# Side-chain swaps in a minibinder against hemerythrin

The target was hemerythrin from an Actinomycetota bacterium.

Target sequence: MDAIVMLKDEHKDLEKLFKQLDKDDLSVIPAICSALTLHITVEEQVFYPEINKRTDVEADDIAEVLQEHHLLKVLVEEIRELTPEDIEYKAKAKVLTELARHHHEEEETELFPEVREELGRKRLQEIGGKMEQFKIDVAKG

Starting binder sequence: MSDGDDDKNDRVIYLIRLILKVFRRAIARLRKKADKDGDDDKRSKELYLIIRVAIELVLKVIERQ

Predicted complex (target, then binder):
């Protein structure tokens, strides 16, 4: 499966969790935090380094994505220090999901089309294989 | 040599704009829910907490300079 298809599928899976939080199901918040953390890690350790090496995608565009990753990680870290009884717990999780939605929309509408145009399907399948192996390795580790 | 300071300011401005966009999205979603459920004190407290979270994020972005 190519890397962009894999990432878009993960965005859809995350959106299912976000929709549960929209309905005030706070029990999904730990799953949101864990799934976002793994998703971001795969992008930072595999996807974006490959994009940076293999394409003429502007470094500033990648830097903006990584700045958004930083804010996502800040919120995840803060939420993990709270309990559901803390008054900010729900509010921080809702801000996190809106930040993640914005971030995923920017990737899908702006960055991913440029990456697909430059790399083509075969190279994206190679990157997808590396991303899948990385996720397997993290699950064993 | 001075490019580092300009880059930091551009990143700070970018992040603040992002936080404000995200804040507006969160408020819009809360308002749709309030329209369905009617206005109550619970939604007013939730709005206040979302505003507080947004302000705390902006302050963190500014302080990391």
């Amino acid at each position: 499966m190519d890397a962009i298809v894999m990432l878009k599928d993960e965005h859809k899976d995350l959106e299912k969790l976000f929709k549960q939080l929209d309905k005030d199901d706070l029990s999904v918040i730990p799953a949101i935090c864990s799934a976002l953390t793994l998703h971001i890690t795969v992008e930072e350790q595999v996807f974006y380094p490959e994009i940076n090496k293999r394409t003429d995608v502007e470094a500033d565009d990648i830097a903006e994505v990584l700045q958004e990753h930083h804010l996502l990680k800040v919120l995840v870290e803060e939420i993990r220090e709270l309990t559901p009884e803390d008054i900010e717990y729900k509010a921080k999780a809702k801000v996190l999901t809106e930040l993640a939605r914005h971030h995923h929309e920017e990737e899908e509408t702006e960055l991913f089309p440029e990456v697909r145009e430059e790399l083509g399907r075969k190279r994206l399948q190679e990157i997808g294989g590396k991303m899948e192996q990385f996720k397997i390795d993290v699950a064993k580790g | 040599m001075s490019d580092g300071d300009d880059d930091k300011n551009d990143r700070v401005i970018y992040l603040i704009r992002l936080i404000l966009k995200v804040f507006r999205r969160a408020i819009a979603r809360l308002r749709k829910k309030a329209d369905k459920d009617g206005d109550d004190d619970k939604r007013s407290k939730e709005l206040y907490l979302i505003i507080r979270v947004a302000i705390e994020l902006v302050l963190k972005v500014i302080e990391r300079q």

All structures and binding outcomes described here were computed, and none was measured.

## 1. D10R/L18F/E46D

This combination was predicted to bind more weakly than the starting design, which remained the current lead. Binder L18 had rested against target E68, L99 and H102, and F18 also reached L71 and H103. R10 formed a salt bridge with target D60. However, the shorter D46 lost the bridges that E46 had made to target K90 and K94, and binder R25 and R43 lost theirs to target E98 and D24. These losses may have outweighed the gains.

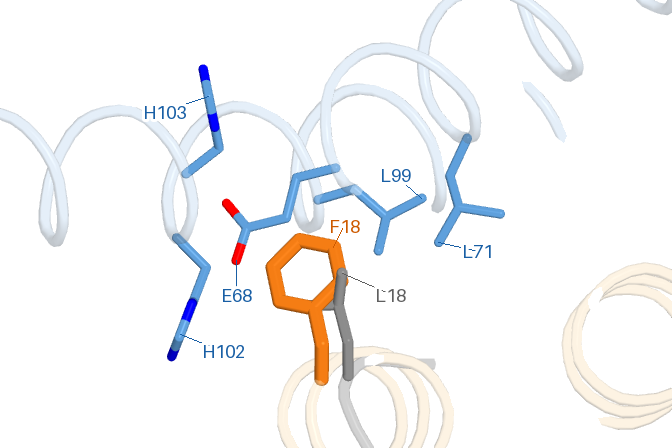
L18F beside target E68, L71, L99, H102 and H103, with the old side chain gray, the new one orange and target residues blue. Only one of the repeated predictions is pictured each time, with dashes for its possible hydrogen bonds; only those that persist from model to model count as bonds in the text.

## 2. R29Q/R43N/L57K

Predicted affinity fell sharply, and no reliable bound structure emerged. In the current lead, binder R29 formed salt bridges with target D22 and E98, R43 paired with target D24, and L57 lay against target L75. Neutralizing both arginines and charging a hydrophobic contact could each have contributed.

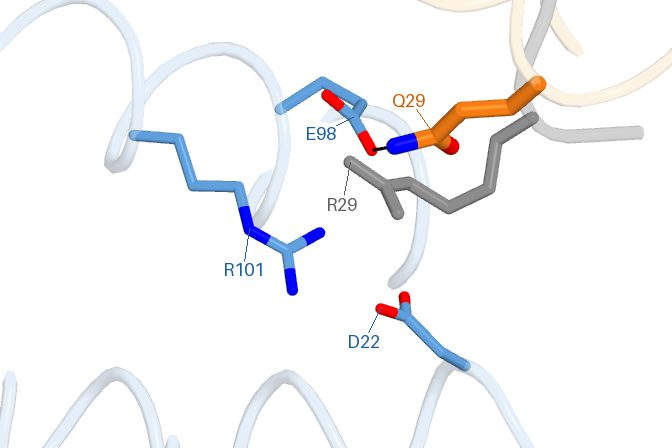
R29Q with target D22, E98 and R101.

## 3. K21Y/K33E/E46D

Predicted affinity was essentially unchanged, and the swaps were not kept. Binder Y21 made fuller contact with target H102 than the lysine had. E33 lay against target D22 but gave up the lysine's hydrogen bond to that residue's backbone and its salt bridge to D24. D46 kept the bridge to target K90 but not to K94. The aromatic contact may have offset these losses.

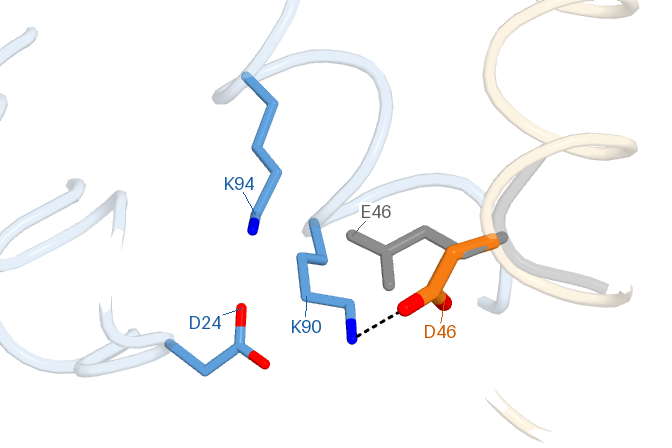
E46D with target D24, K90 and K94.

## 4. L49F/I50K/E56Y

By the model, this variant was much less likely to bind, and it could not be placed with confidence. On the binder's second helix, L49 and I50 had covered target I87 and A91, while E56 sat near the like-charged target E88. Any relief of that repulsion was perhaps outweighed by putting a lysine and a bulkier ring on the nonpolar patch.

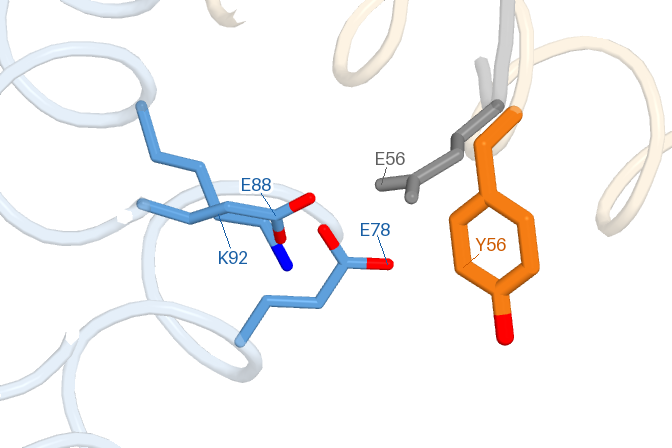
E56Y with target E78, E88 and K92, the variant laid onto the earlier design's pose.

## 5. L18F

On its own, this swap was expected to reduce affinity, so the starting design stayed in place. The ring kept the leucine's contacts and added target L71. Binder Y14 and V22 gained contact with target E68 and H102, respectively, while binder E46 no longer lay against target K90. The contacts did not clearly explain the decline, though the larger ring may have fitted poorly among its existing neighbors.

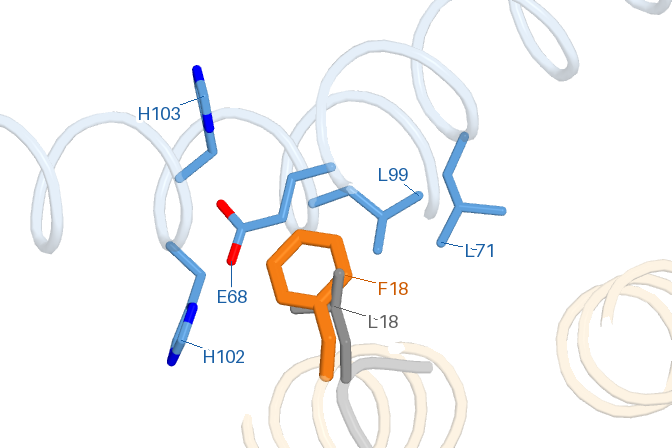
L18F with target E68, L71, L99, H102 and H103.

## 6. R52F/L57I/K60R

These swaps were expected to hurt binding severely, and the modelled complex was too uncertain to interpret. Binder R52 and K60 had formed salt bridges with target E88 and E78, and L57 had met target L75. Phenylalanine cannot form a salt bridge, making R52F a plausible cause, although the two conservative swaps were not tested separately.

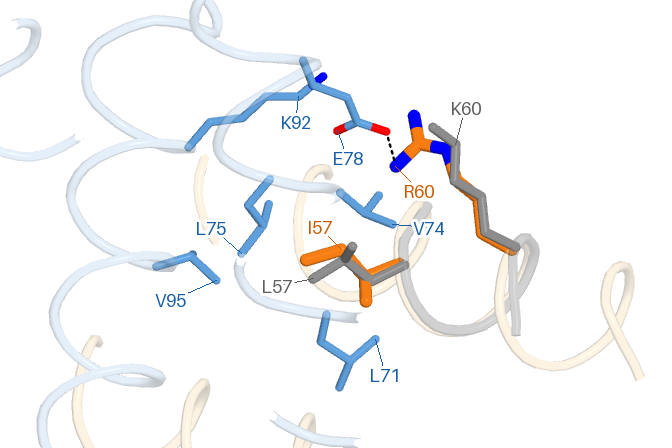
L57I/K60R with target L71, V74, L75, E78, K92 and V95.

## 7. V22A/L30T/R64Q

This variant was predicted to bind about as tightly as the current lead and did not replace it. Binder A22 still reached target E98 and L99, suggesting that valine's extra bulk was dispensable there. Position 30 had no persistent target contact with either side chain. Q64 formed a hydrogen bond with target H70, which the arginine had only grazed.

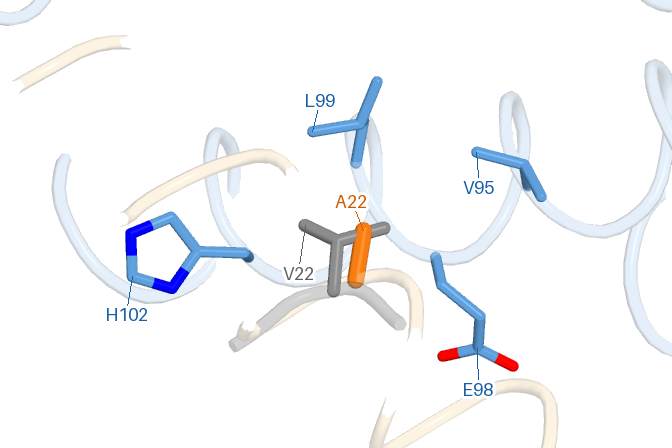
V22A with target V95, E98, L99 and H102.

## 8. R29S/K33I/I50F

Predicted affinity decreased, and the variant was set aside. Binder F50 lay across target K94, V95 and E98, whereas the isoleucine had sat on A91. S29 and I33 only brushed the target, losing the salt bridges to its D22, E98 and D24. Binder I19 also slipped off target L71. The new nonpolar contacts apparently did not compensate for the lost charge pairing.

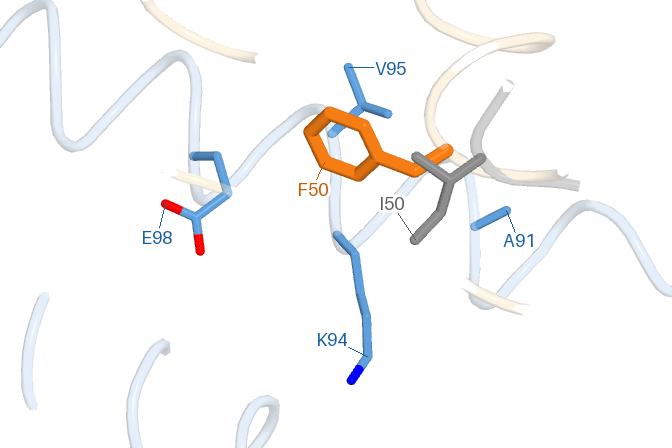
I50F with target A91, K94, V95 and E98.

## 9. L18F/V22A/K33R

This combination was predicted to bind more tightly and became the current lead. Binder F18 contacted target E68, L71, L99, H102 and H103, while A22 stayed against E98 and L99. R33 preserved the salt bridge to target D24 and lay along K23. Binder K21 and V61 gained contact with target H102 and L71, respectively, although binder R43 lost its bridge to D24.

L18F had been unfavorable in steps 1 and 5, both with valine at position 22. Alanine, a helical turn away, may have made room for the ring. K33R was never isolated, however, so the gain could be credited only to the set.

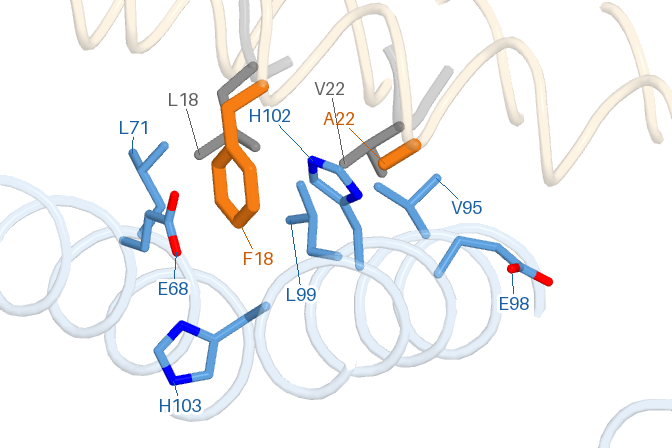
L18F/V22A with target E68, L71, V95, E98, L99, H102 and H103.

## 10. R64Q

The swap left predicted affinity about where it was and was not carried forward. Binder R64 had no lasting target contact, and Q64 again formed a hydrogen bond with target H70. Such a peripheral bond may gain little over the bonds both groups already make with water.

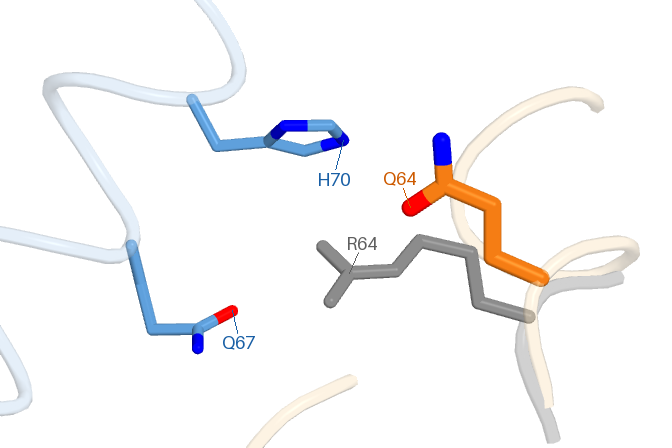
R64Q with target Q67 and H70.

## 11. I19T

This single swap was expected to reduce affinity greatly. Binder I19 had nestled against target L71, whereas the smaller, polar threonine only skimmed L71 and L99. Binder R25 gained contact with target H102 but lost its salt bridge to E98. The result suggested that position 19 needed enough nonpolar surface to cover L71.

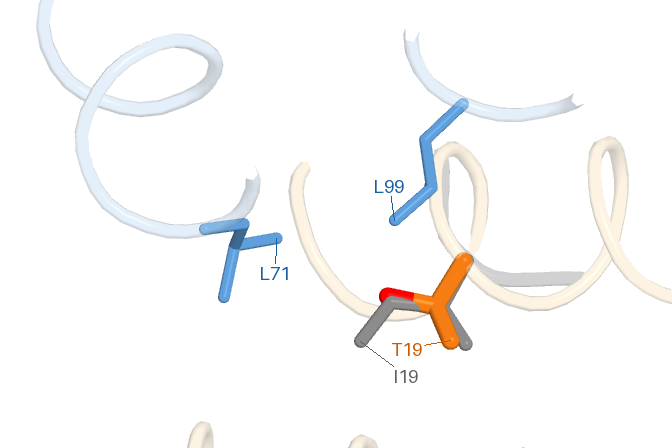
I19T with target L71 and L99.

## 12. S44R

By the model, the variant was about as likely to bind as the current lead, which was retained. Neither serine nor arginine at this position on the binder's second helix engaged the target consistently, so the added charge had no evident partner. Binder R25 picked up contact with target H102 without apparent benefit.

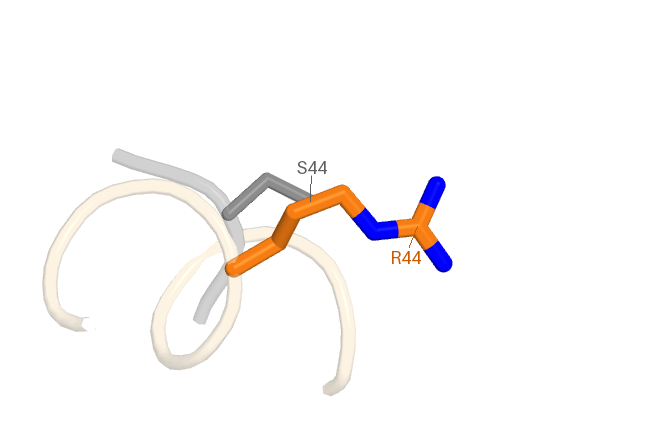
S44R, with no target residue close enough to be drawn.

## 13. F18Q/A22E/E56S

A steep drop in affinity was predicted, and no dependable binding arrangement was found. Q18 removed the binder ring that had spanned target L71, L99 and the neighboring histidines. E22 put a negative charge where alanine had sat against target E98 and L99. Both probably suited this surface poorly, whatever was gained by removing binder E56 from beside target E88.

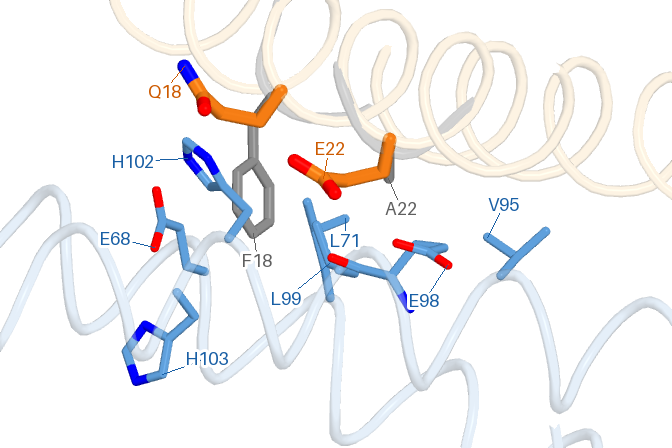
F18Q/A22E with target E68, L71, V95, E98, L99, H102 and H103.

## 14. A22Q/R25P/I50V

This variant was predicted to bind far more weakly, and its placement on the target was unresolved. Binder R25 had bridged to target E98 and E105. Proline removed that charge and probably distorted the first helix, while Q22 brought a longer polar side chain into a close-fitting site. Binder I50 had made only slight contact with target A91 and V95, so its shortening seemed a less likely cause.

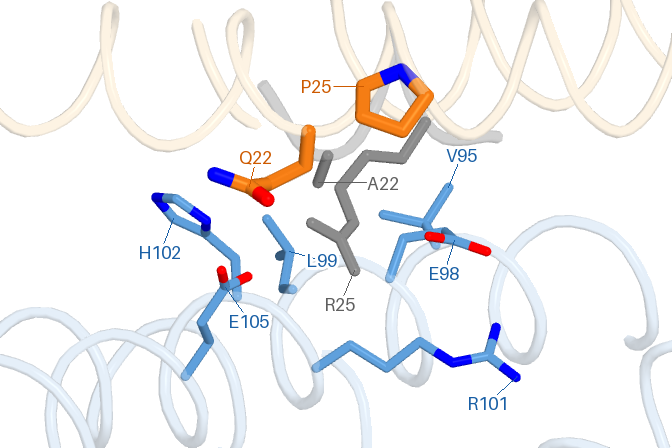
A22Q/R25P with target V95, E98, L99, R101, H102 and E105.

## 15. I19F

Predicted affinity decreased substantially, and I19 was retained. Binder F19 kept the contact with target L71 and added L99, but binder A22 and R25 came away from target E98. New contacts elsewhere, including a salt bridge from binder R43 to target D24, did not compensate. The ring may have shifted the helix. Together with step 11, this suggested that position 19 required a particular size and shape as well as hydrophobicity.

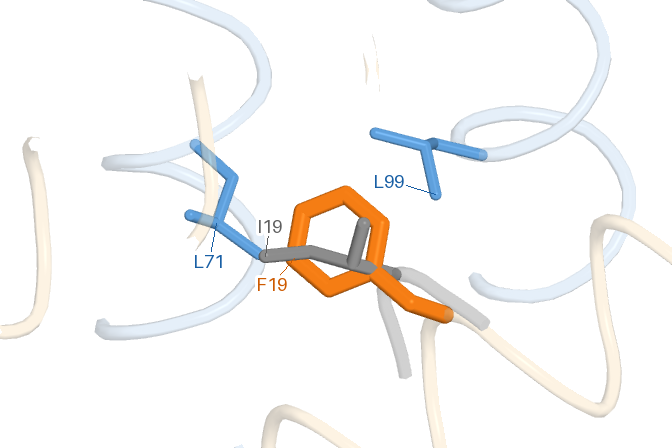
I19F with target L71 and L99.

## 16. Y14H

This swap was expected to enhance affinity, and the variant became the current lead. Like the tyrosine, binder H14 lay against target E64 and hydrogen-bonded to E68, although it no longer pressed against E68. Binder K42 lost a salt bridge to target D24, and binder V61 lost contact with target L71. The contacts did not account for the gain, but a smaller polar ring may have suited this acidic patch better.

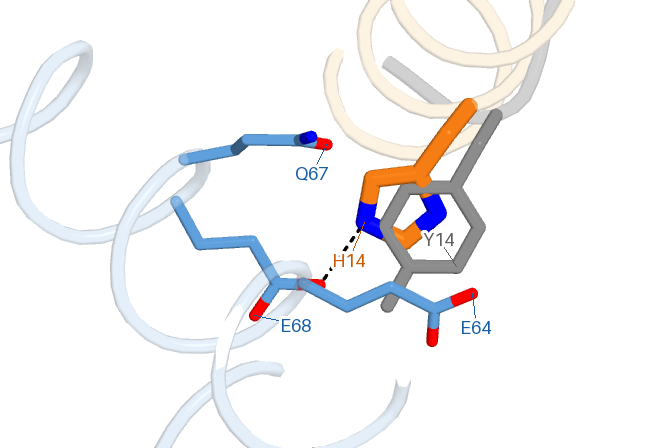
Y14H with target E64, Q67 and E68.

## 17. R11E/E46Q/L49Y

These swaps were expected to hurt binding and were not adopted. Binder E11 and Y49 kept their predecessors' contacts with target Q67 and I87, respectively. Neutral Q46 lost the salt bridges to target K90 and K94, and binder I50 left target A91, although binder K42 regained its bridge to target D24. Losing the acid was a plausible cause, but the other swaps may have contributed.

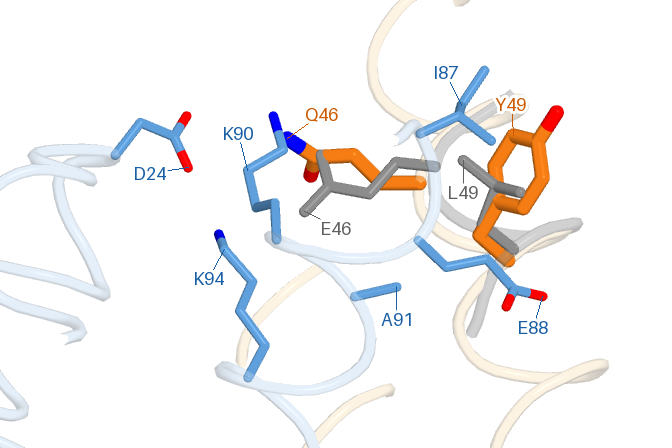
E46Q/L49Y with target D24, I87, E88, K90, A91 and K94.

## Final design

The best design overall came from step 16 and carried Y14H/L18F/V22A/K33R. It had a confidently modelled interface and was predicted to bind more tightly than the starting design.

Final binder sequence: MSDGDDDKNDRVIHLIRFILKAFRRAIARLRKRADKDGDDDKRSKELYLIIRVAIELVLKVIERQ

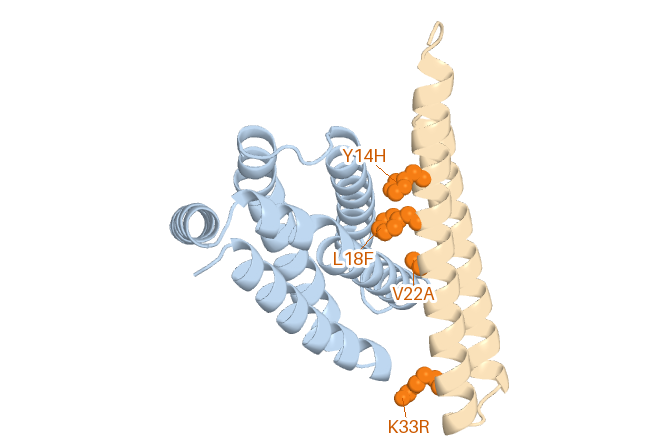
The final complex, with the target pale blue, the binder pale orange and side chains that differ from the start shown as orange spheres.

## What the target wants from a binder

The predictions favored a closely fitted nonpolar center flanked by complementary charges. On the binder's first helix, single swaps gave the clearest evidence: isoleucine was preferred to threonine or phenylalanine at position 19, against target L71, and histidine to tyrosine at position 14, beside target E64 and E68. F18, over target L99 and H102, was favored only alongside A22 and R33. On the second helix, binder L49, I50, V53 and L57 covered target I87, A91, V95 and L75, respectively.

Around this center, the favored design placed binder R25, R29 and R33 against target E105, D22, E98 and D24. Binder R52 and K60 paired with target E88 and E78, and binder E46 with target K90 and K94. Support for these pairs was less direct, because they were changed only in combinations, and some losses at positions 33 and 46 were tolerated.

The predictions argued against removing several of these charges together, putting proline in the first helix, or introducing long polar or charged side chains at binder positions 18, 22, 50 and 57, though these swaps too were tested only in groups. Changes at peripheral positions 44 and 64 offered no predicted gain, and extra contacts alone did not reliably improve a design.